# Mutations in a nanobody designed against an Arm DNA-binding domain-containing protein

The target was an Arm DNA-binding domain-containing protein from Vibrio parahaemolyticus.

Target sequence: MTITERALKSKNNFPTDKPHQDLADGGGLLARFYKSGKISFCYRFRWQGKQAILTIGTYPQVSLKEAREVHREAKKMLARENEHPLLCTMEQA

Starting nanobody, numbered sequentially along the chain: QVQLQESGGGLVQPGGSLRLSCAASGLLLFLYRSSWYRQAPGKERELVATTDLAPSRAQYADSVKGRFTISRDNAKNTVSLQMNSLKPEDTAVYYCNLKPLLEGEDEEYWGQGTQVTVSS

A model of the two together, with the target as the first chain:
């Protein structure tokens, strides 16, 4: 299941006991729908053994296309750092 | 150890251009919101430009819109500020600032500052 422009433009019902609802686009990219009506694109991933959530930006200032491009670049950068952690390991000498 | 190093400041005539650069080590710039602040003598530090992962989120102080451009190079772990059409009013110490974009992270970082002087 992927995010669509229709889902982003529609108001959604929001469970009263939750601060937000998430709609997944795959690979850890999600659109987070807040009670306020704010929609943020986020990237959920594992980093240093823990779950991490990186904020990409707010719709519609950040478009769905842009969010997907940022997500692709984020995955590439993080994969490179995990395989070759030059920035972190070089500083511990 | 996290370190931010600004460069590119100097003396320039009105109408001139400068490009400031902030090089980060000890962290992945990609995980931070990048900002440039400035402080002129006798004034409070003010936000000049800010950006994060999405270039469309770049925001500028009204006094610099159309003249300054913030950009970042994630591969070089740097954020830059291109300053065109400089005015004497832009004279200040410029600071690089990084605020975390990861949920639950609170540590922000500041550079030591670089002087920009625009003299007629």
């Amino acid at each position: 299941m992927t995010i669509t422009e229709r889902a982003l433009k529609s108001k959604n019902n929001f469970p009263t006991d939750k601060p937000h609802q998430d709609l997944a686009d795959g690979g850890g990219l999600l659109a987070r729908f807040y009670k306020s009506g704010k929609i943020s694109f986020c990237y959920r991933f594992r980093w240093q053994g823990k779950q991490a959530i990186l904020t990409i930006g707010t719709y519609p200032q950040v478009s769905l296309k842009e969010a997907r491009e940022v997500h692709r670049e984020a995955k590439k950068m993080l994969a490179r750092e995990n395989e070759h952690p030059l920035l972190c390991t070089m500083e511990q000498a | 150890q996290v370190q931010l190093q600004e460069s590119g400041g100097g003396l320039v005539q009105p109408g001139g251009s400068l490009r400031l650069s902030c090089a980060a080590s000890g962290l992945l710039l990609f995980l931070y919101r990048s900002s440039w602040y400035r402080q002129a003598p006798g004034k409070e530090r003010e936000l000049v430009a800010t950006t994060d992962l999405a270039p469309s989120r770049a925001q500028y102080a009204d006094s610099v819109k159309g003249r300054f451009t913030i950009s970042r190079d994630n591969a070089k772990n740097t954020v830059s500020l291109q300053m065109n059409s400089l005015k004497p009013e832009d004279t200040a110490v410029y600071y690089c600032n990084l605020k975390p974009l990861l949920e639950g992270e609170d540590e922000e970082y500041w550079g030591q500052g670089t002087q920009v002087t625009v003299s007629s």

All structures and outcomes were computed predictions, and no binding was measured.

## Step 1. L28K+S56N

In the starting nanobody, the first parent, CDR1 residue L28 lay against target W47, E81 and L87, while S56 in CDR2 hydrogen-bonded to target E66 and the Q61 backbone. Predicted affinity was lower after L28K+S56N. K28 formed a salt bridge with target E81, but N56 held no stable contact and the nanobody shifted. The lost hydrogen bonds probably outweighed the new charge pair.

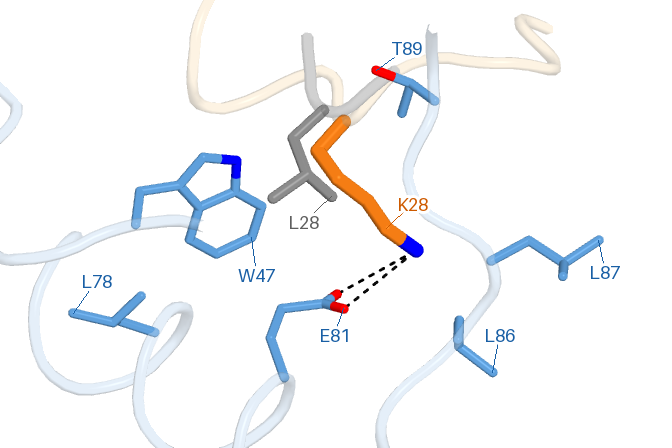
L28K near target W47, E81 and L87, with the old side chain gray, the new one orange and target residues blue. Throughout, dashed lines are the polar contacts of just the one model drawn; some don't hold up in repeat predictions, and the text doesn't count them.

## Step 2. L28G+L102I

L28 again started against target W47, E81 and L87, and CDR3 residue L102 against target F45 and L54. The variant came out behind in the prediction. Both new residues only grazed the target, and the pose moved. Removing one side chain and rebranching the other likely loosened hydrophobic packing.

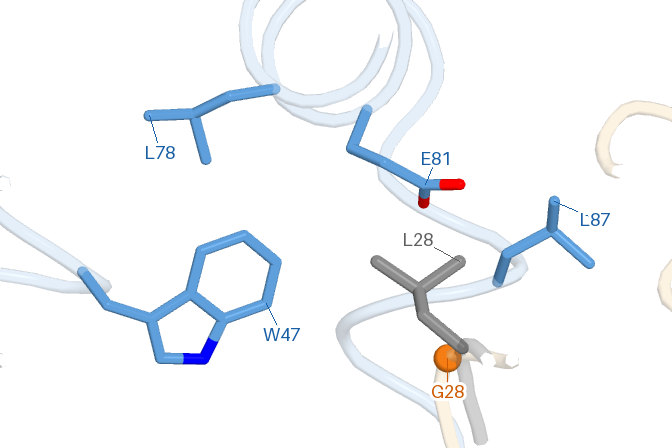
L28G beside target W47, L78, E81 and L87.

## Step 3. L28S+L53R

Serine replaced L28 beside target W47, and arginine replaced L53 in CDR2, which touched target L54, I56 and V70. The modelled interface deteriorated sharply. The nanobody could not be placed reliably, leaving no contacts to interpret, although polar groups plausibly suited these largely nonpolar sites poorly.

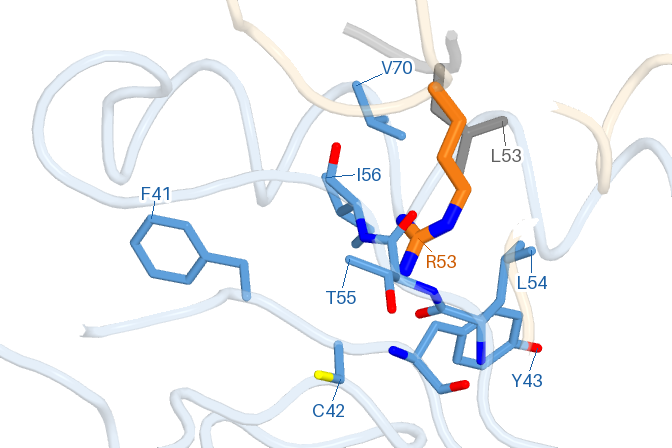
L53R overlaid on the parent's pose, near target L54, I56 and V70.

## Step 4. L28M+L102R

These mutations replaced the leucines contacting target W47, E81 and L87 (L28) and target F45 and L54 (L102). They were predicted to impair binding. M28 exchanged target L87 for C88, and R102 kept only target L54. Losing contact with the aromatic ring may have contributed.

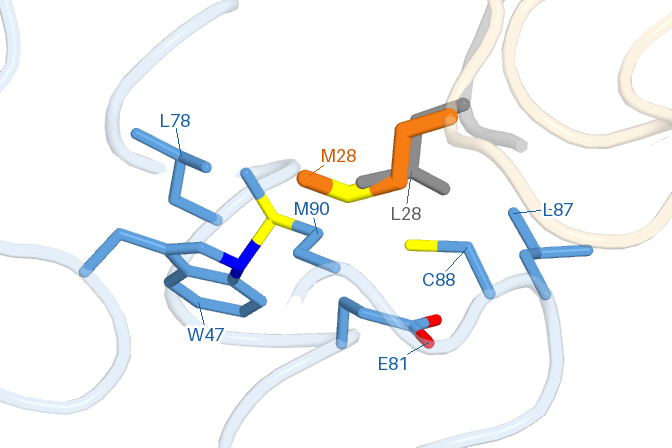
L28M among target W47, E81, L87 and C88.

## Step 5. G26W+L31M

Within CDR1, G26 had no lasting contact and L31 rested on target L54. The pair of mutations lowered predicted affinity. W26 brushed target L87, M31 moved to target F45 and W47, and nanobody E103 lost its salt bridge to target R32. The new packing apparently did not repay what was given up.

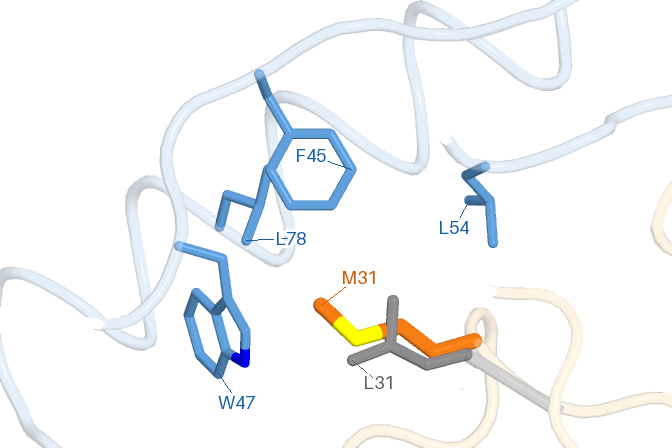
L31M with target F45, W47, L54 and L78.

## Step 6. R57T+E103I

R57 in CDR2 lay on target G57 and V62. E103 in CDR3 formed a salt bridge with target R32 and met target I53 through packing and a backbone hydrogen bond. The variant came out ahead in the prediction and became the parent.

T57 made only light contacts. I103 gave up the salt bridge but kept both interactions with target I53, and the backbone of nanobody L101 gained hydrogen bonding to target T55. Isoleucine favors extended backbones and may have helped CDR3 pair with this strand, though neither mutation was tested alone.

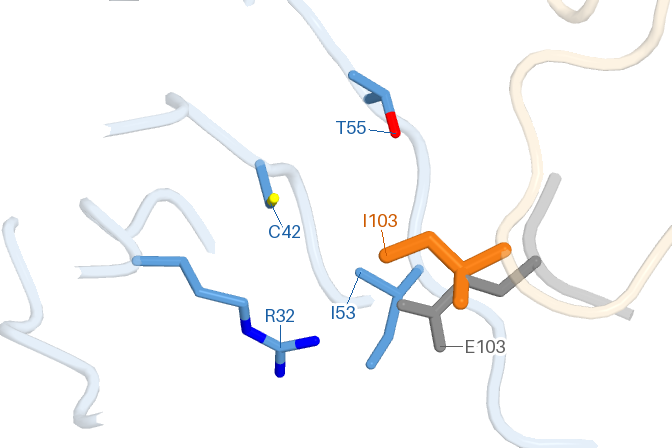
E103I beside target R32, I53 and T55.

## Step 7. S56L+L101D

S56 hydrogen-bonded to target Q61 and E66, and the L101 backbone to target T55. Predicted affinity was much lower with these mutations. L56 only skimmed its partners, D101 lay on target L54 without the former hydrogen bonds, and nanobody I103 lost its backbone bond to target I53. Both the CDR2 and CDR3 anchors appeared to have been disrupted.

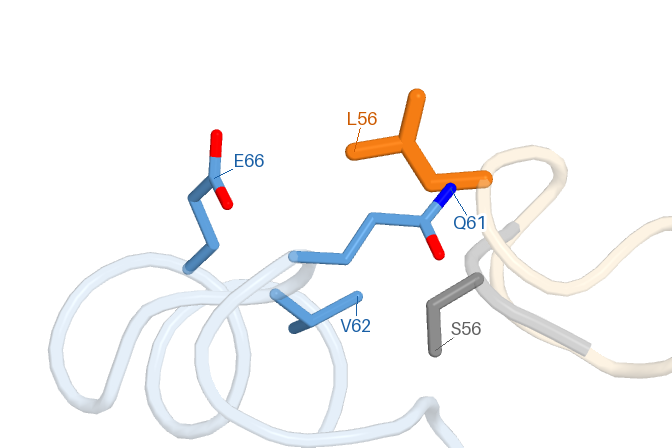
S56L near target Q61, V62 and E66, with the parent overlaid on the new pose.

## Step 8. F30I+A58I

F30 in CDR1 spanned target L54, A74, M77 and L78, whereas A58 in CDR2 had no consistent contact. The modelled interface improved, and both mutations were carried forward. I30 kept target M77 and L78, I58 stayed unengaged, and nanobody framework residue N77 reached target L87. A smaller hydrophobic side chain may have seated CDR1 better against the helix, but an indirect effect of I58 remained possible.

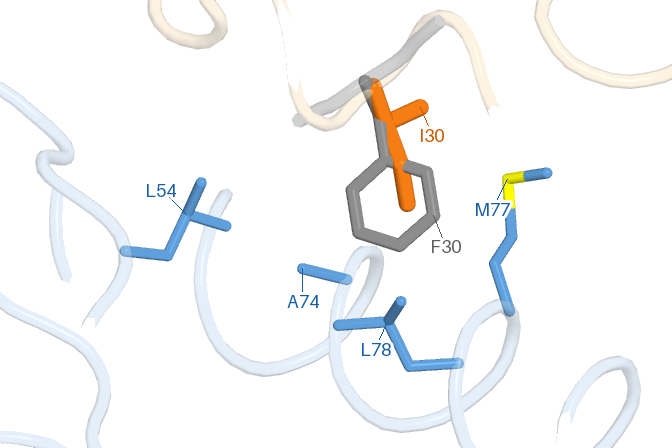
F30I with target L54, A74, M77 and L78.

## Step 9. P100S+E107D

Neither P100 nor E107, both in CDR3, engaged the target. Predicted affinity was essentially unchanged, and the parent was retained. The replacements also found no partners, which probably explained the tolerance.

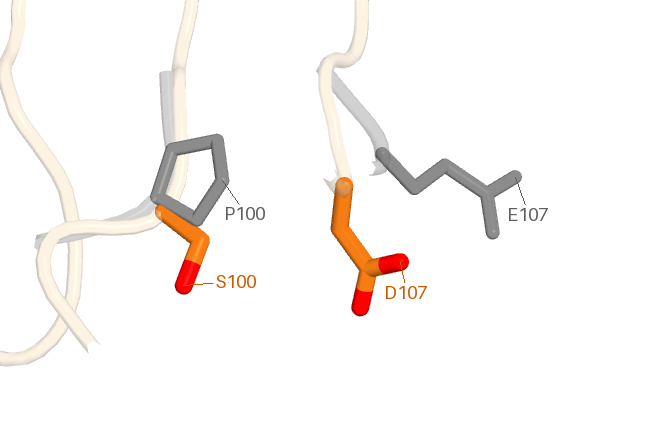
P100S+E107D, with no target residue close enough to draw.

## Step 10. I30R+L31N

In CDR1, I30 contacted target M77 and L78, and L31 target L54 and L78. The polar replacements were predicted to impair binding. R30 kept target M77 and formed a salt bridge with target E81, but N31 scarcely reached target L54, and nanobody L28 and N77 both lost target L87. As in step 1, this charge pair seemed insufficient to offset the losses.

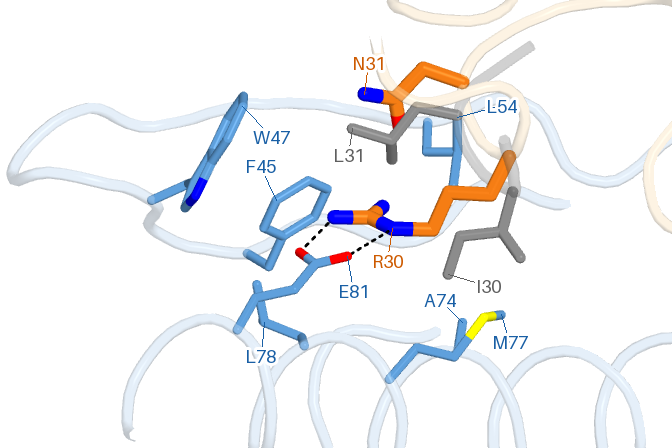
I30R+L31N among target L54, M77, L78 and E81.

## Step 11. K99V+E107D

CDR3 residues K99 and E107 lacked stable target contacts. The variant came out about level in the prediction and was not kept. V99 and D107 were equally unengaged, suggesting that the lysine's charge mattered little to the interface.

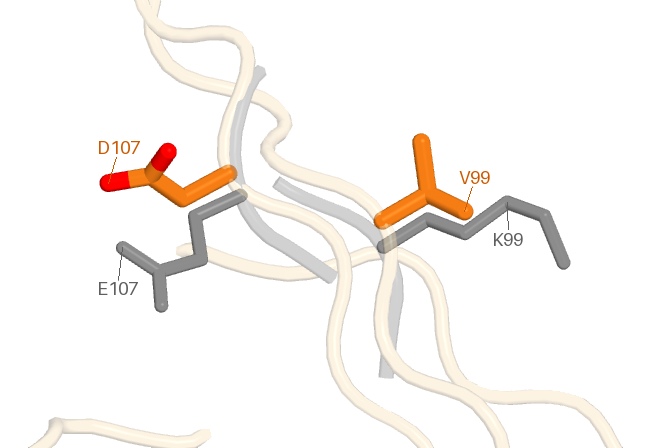
K99V+E107D, without any target residue in drawing range.

## Step 12. G26W+L31Y

G26 now lightly touched target L87, C88 and Q92, while L31 sat against target L54 and L78. With aromatic residues at both positions, the modelled interface deteriorated. W26 remained peripheral, and Y31 contacted target F45, L54 and M90. Neither Y31 nor nanobody I30 held target L78, so the larger ring may have displaced CDR1, although G26W could also have contributed.

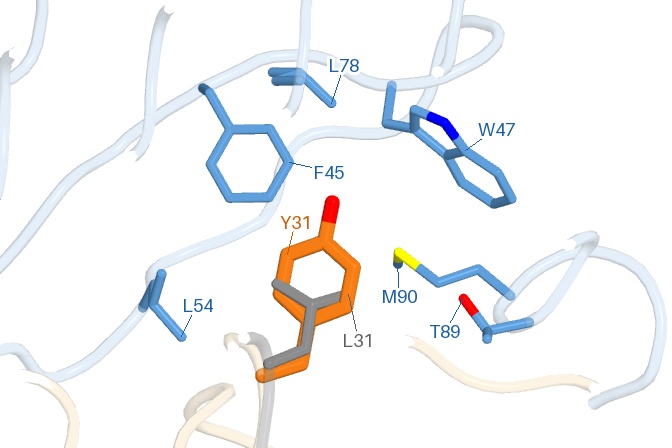
L31Y near target F45, L54, L78 and M90.

## Step 13. L101F+I103W

L101 and I103 tied CDR3 to target T55 and I53, respectively, through backbone hydrogen bonds. This variant fell far behind in the prediction. W103 kept the bond to target I53, packed against target R32 and hydrogen-bonded to target T55. However, F101 lost its backbone bonds, merely resting on target L54, and nanobody I30, N74 and N77 lost packing. The added bulk likely disturbed both strand pairing and the distant contacts.

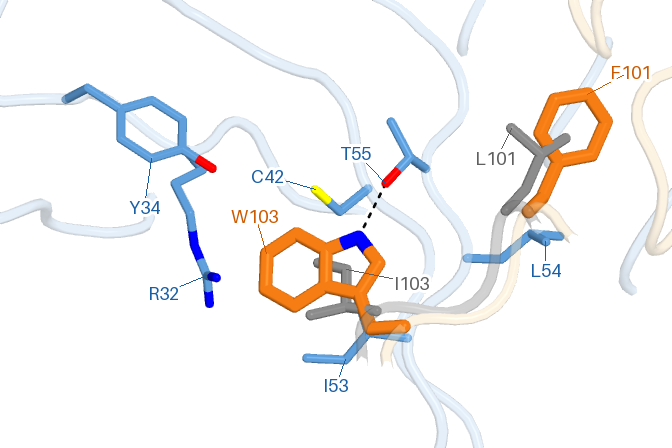
L101F+I103W with target R32, I53, L54 and T55.

## Step 14. D52G+E105D

D52 in CDR2 just reached target I56, and E105 in CDR3 had no regular partner. Predicted binding hardly changed, so the parent stayed. Neither new residue held a contact, and there had apparently been little to lose.

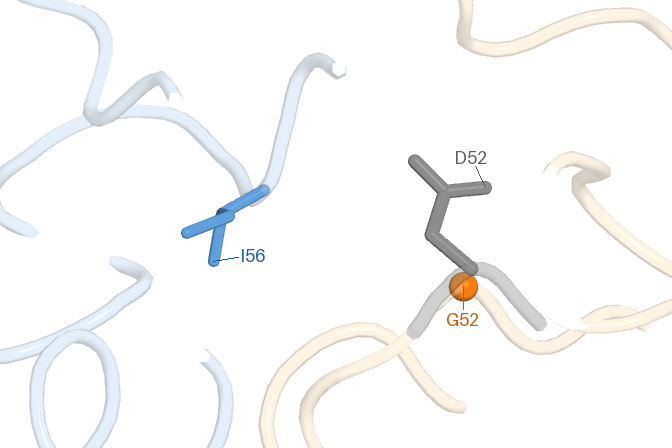
D52G beside target I56.

## Step 15. G26S+S56Y

G26 grazed target L87, C88 and Q92, and S56 hydrogen-bonded to target Q61 and E66. The mutations were predicted to impair binding severely. S26 remained marginal. Y56 leaned on target E66 without hydrogen bonds, and nanobody A54 and P55 lost contact with that glutamate. Together with steps 1 and 7, this suggested a site suited to serine's small size and hydroxyl group.

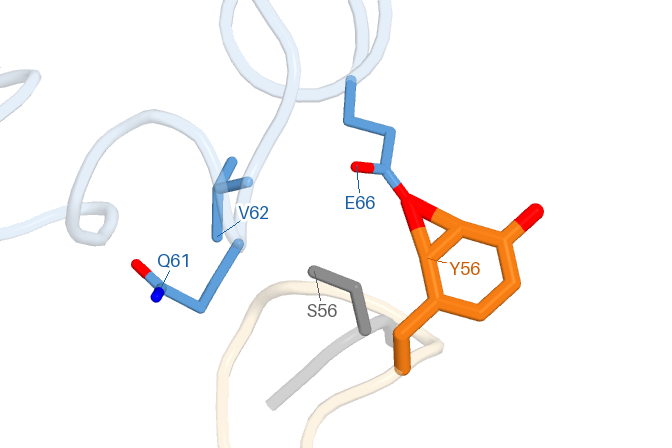
S56Y near target Q61, V62 and E66.

## Step 16. G26L+L53M

G26 sat loosely by target L87, C88 and Q92, and L53 contacted target V70. Predicted affinity remained similar, and the mutations were not adopted. L26 made only glancing contacts, while M53 kept target V70 and extended along the helix to E73 and A74. Methionine seemed an adequate hydrophobic substitute, though the wider contact brought no net gain.

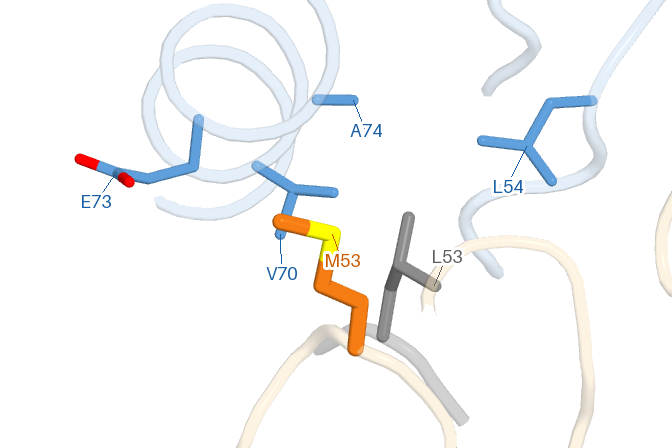
L53M with target L54, V70, E73 and A74.

## The final design and what the predictions favored

The best design, from step 8, carried F30I+R57T+A58I+E103I. Its interface was confidently modelled, and its predicted affinity was much higher than that of the starting nanobody.

Final sequence: QVQLQESGGGLVQPGGSLRLSCAASGLLLILYRSSWYRQAPGKERELVATTDLAPSTIQYADSVKGRFTISRDNAKNTVSLQMNSLKPEDTAVYYCNLKPLLIGEDEEYWGQGTQVTVSS

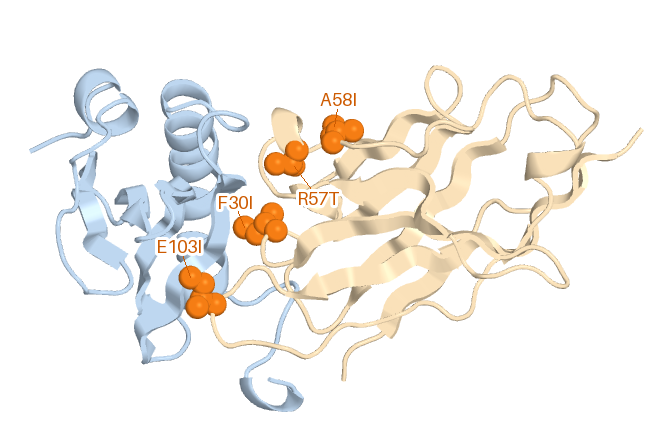
The final complex, with the target pale blue, the nanobody pale orange and side chains differing from the start as orange spheres.

Because mutations came in pairs, preferences at single positions were inferred. In CDR1, the predictions favored medium-sized aliphatic side chains: L28 against target E81 and L87, and I30 and L31 across target L54, M77 and L78, supported by framework N74 and N77. In CDR2, they favored leucine or methionine at 53 against target V70, and serine at 56 for hydrogen bonds to target Q61 and E66. In CDR3, they favored L101 and I103 pairing through their backbones with target T55 and I53, while L102 covered target F45 and L54.

The predictions disfavored larger residues at 56, polar replacements for the hydrophobic contacts, aromatic bulk at 101 and 103 together, and salt bridges gained at the expense of packing or hydrogen bonds. The changes tried at nanobody positions 52, 99, 100, 105 and 107 made little difference.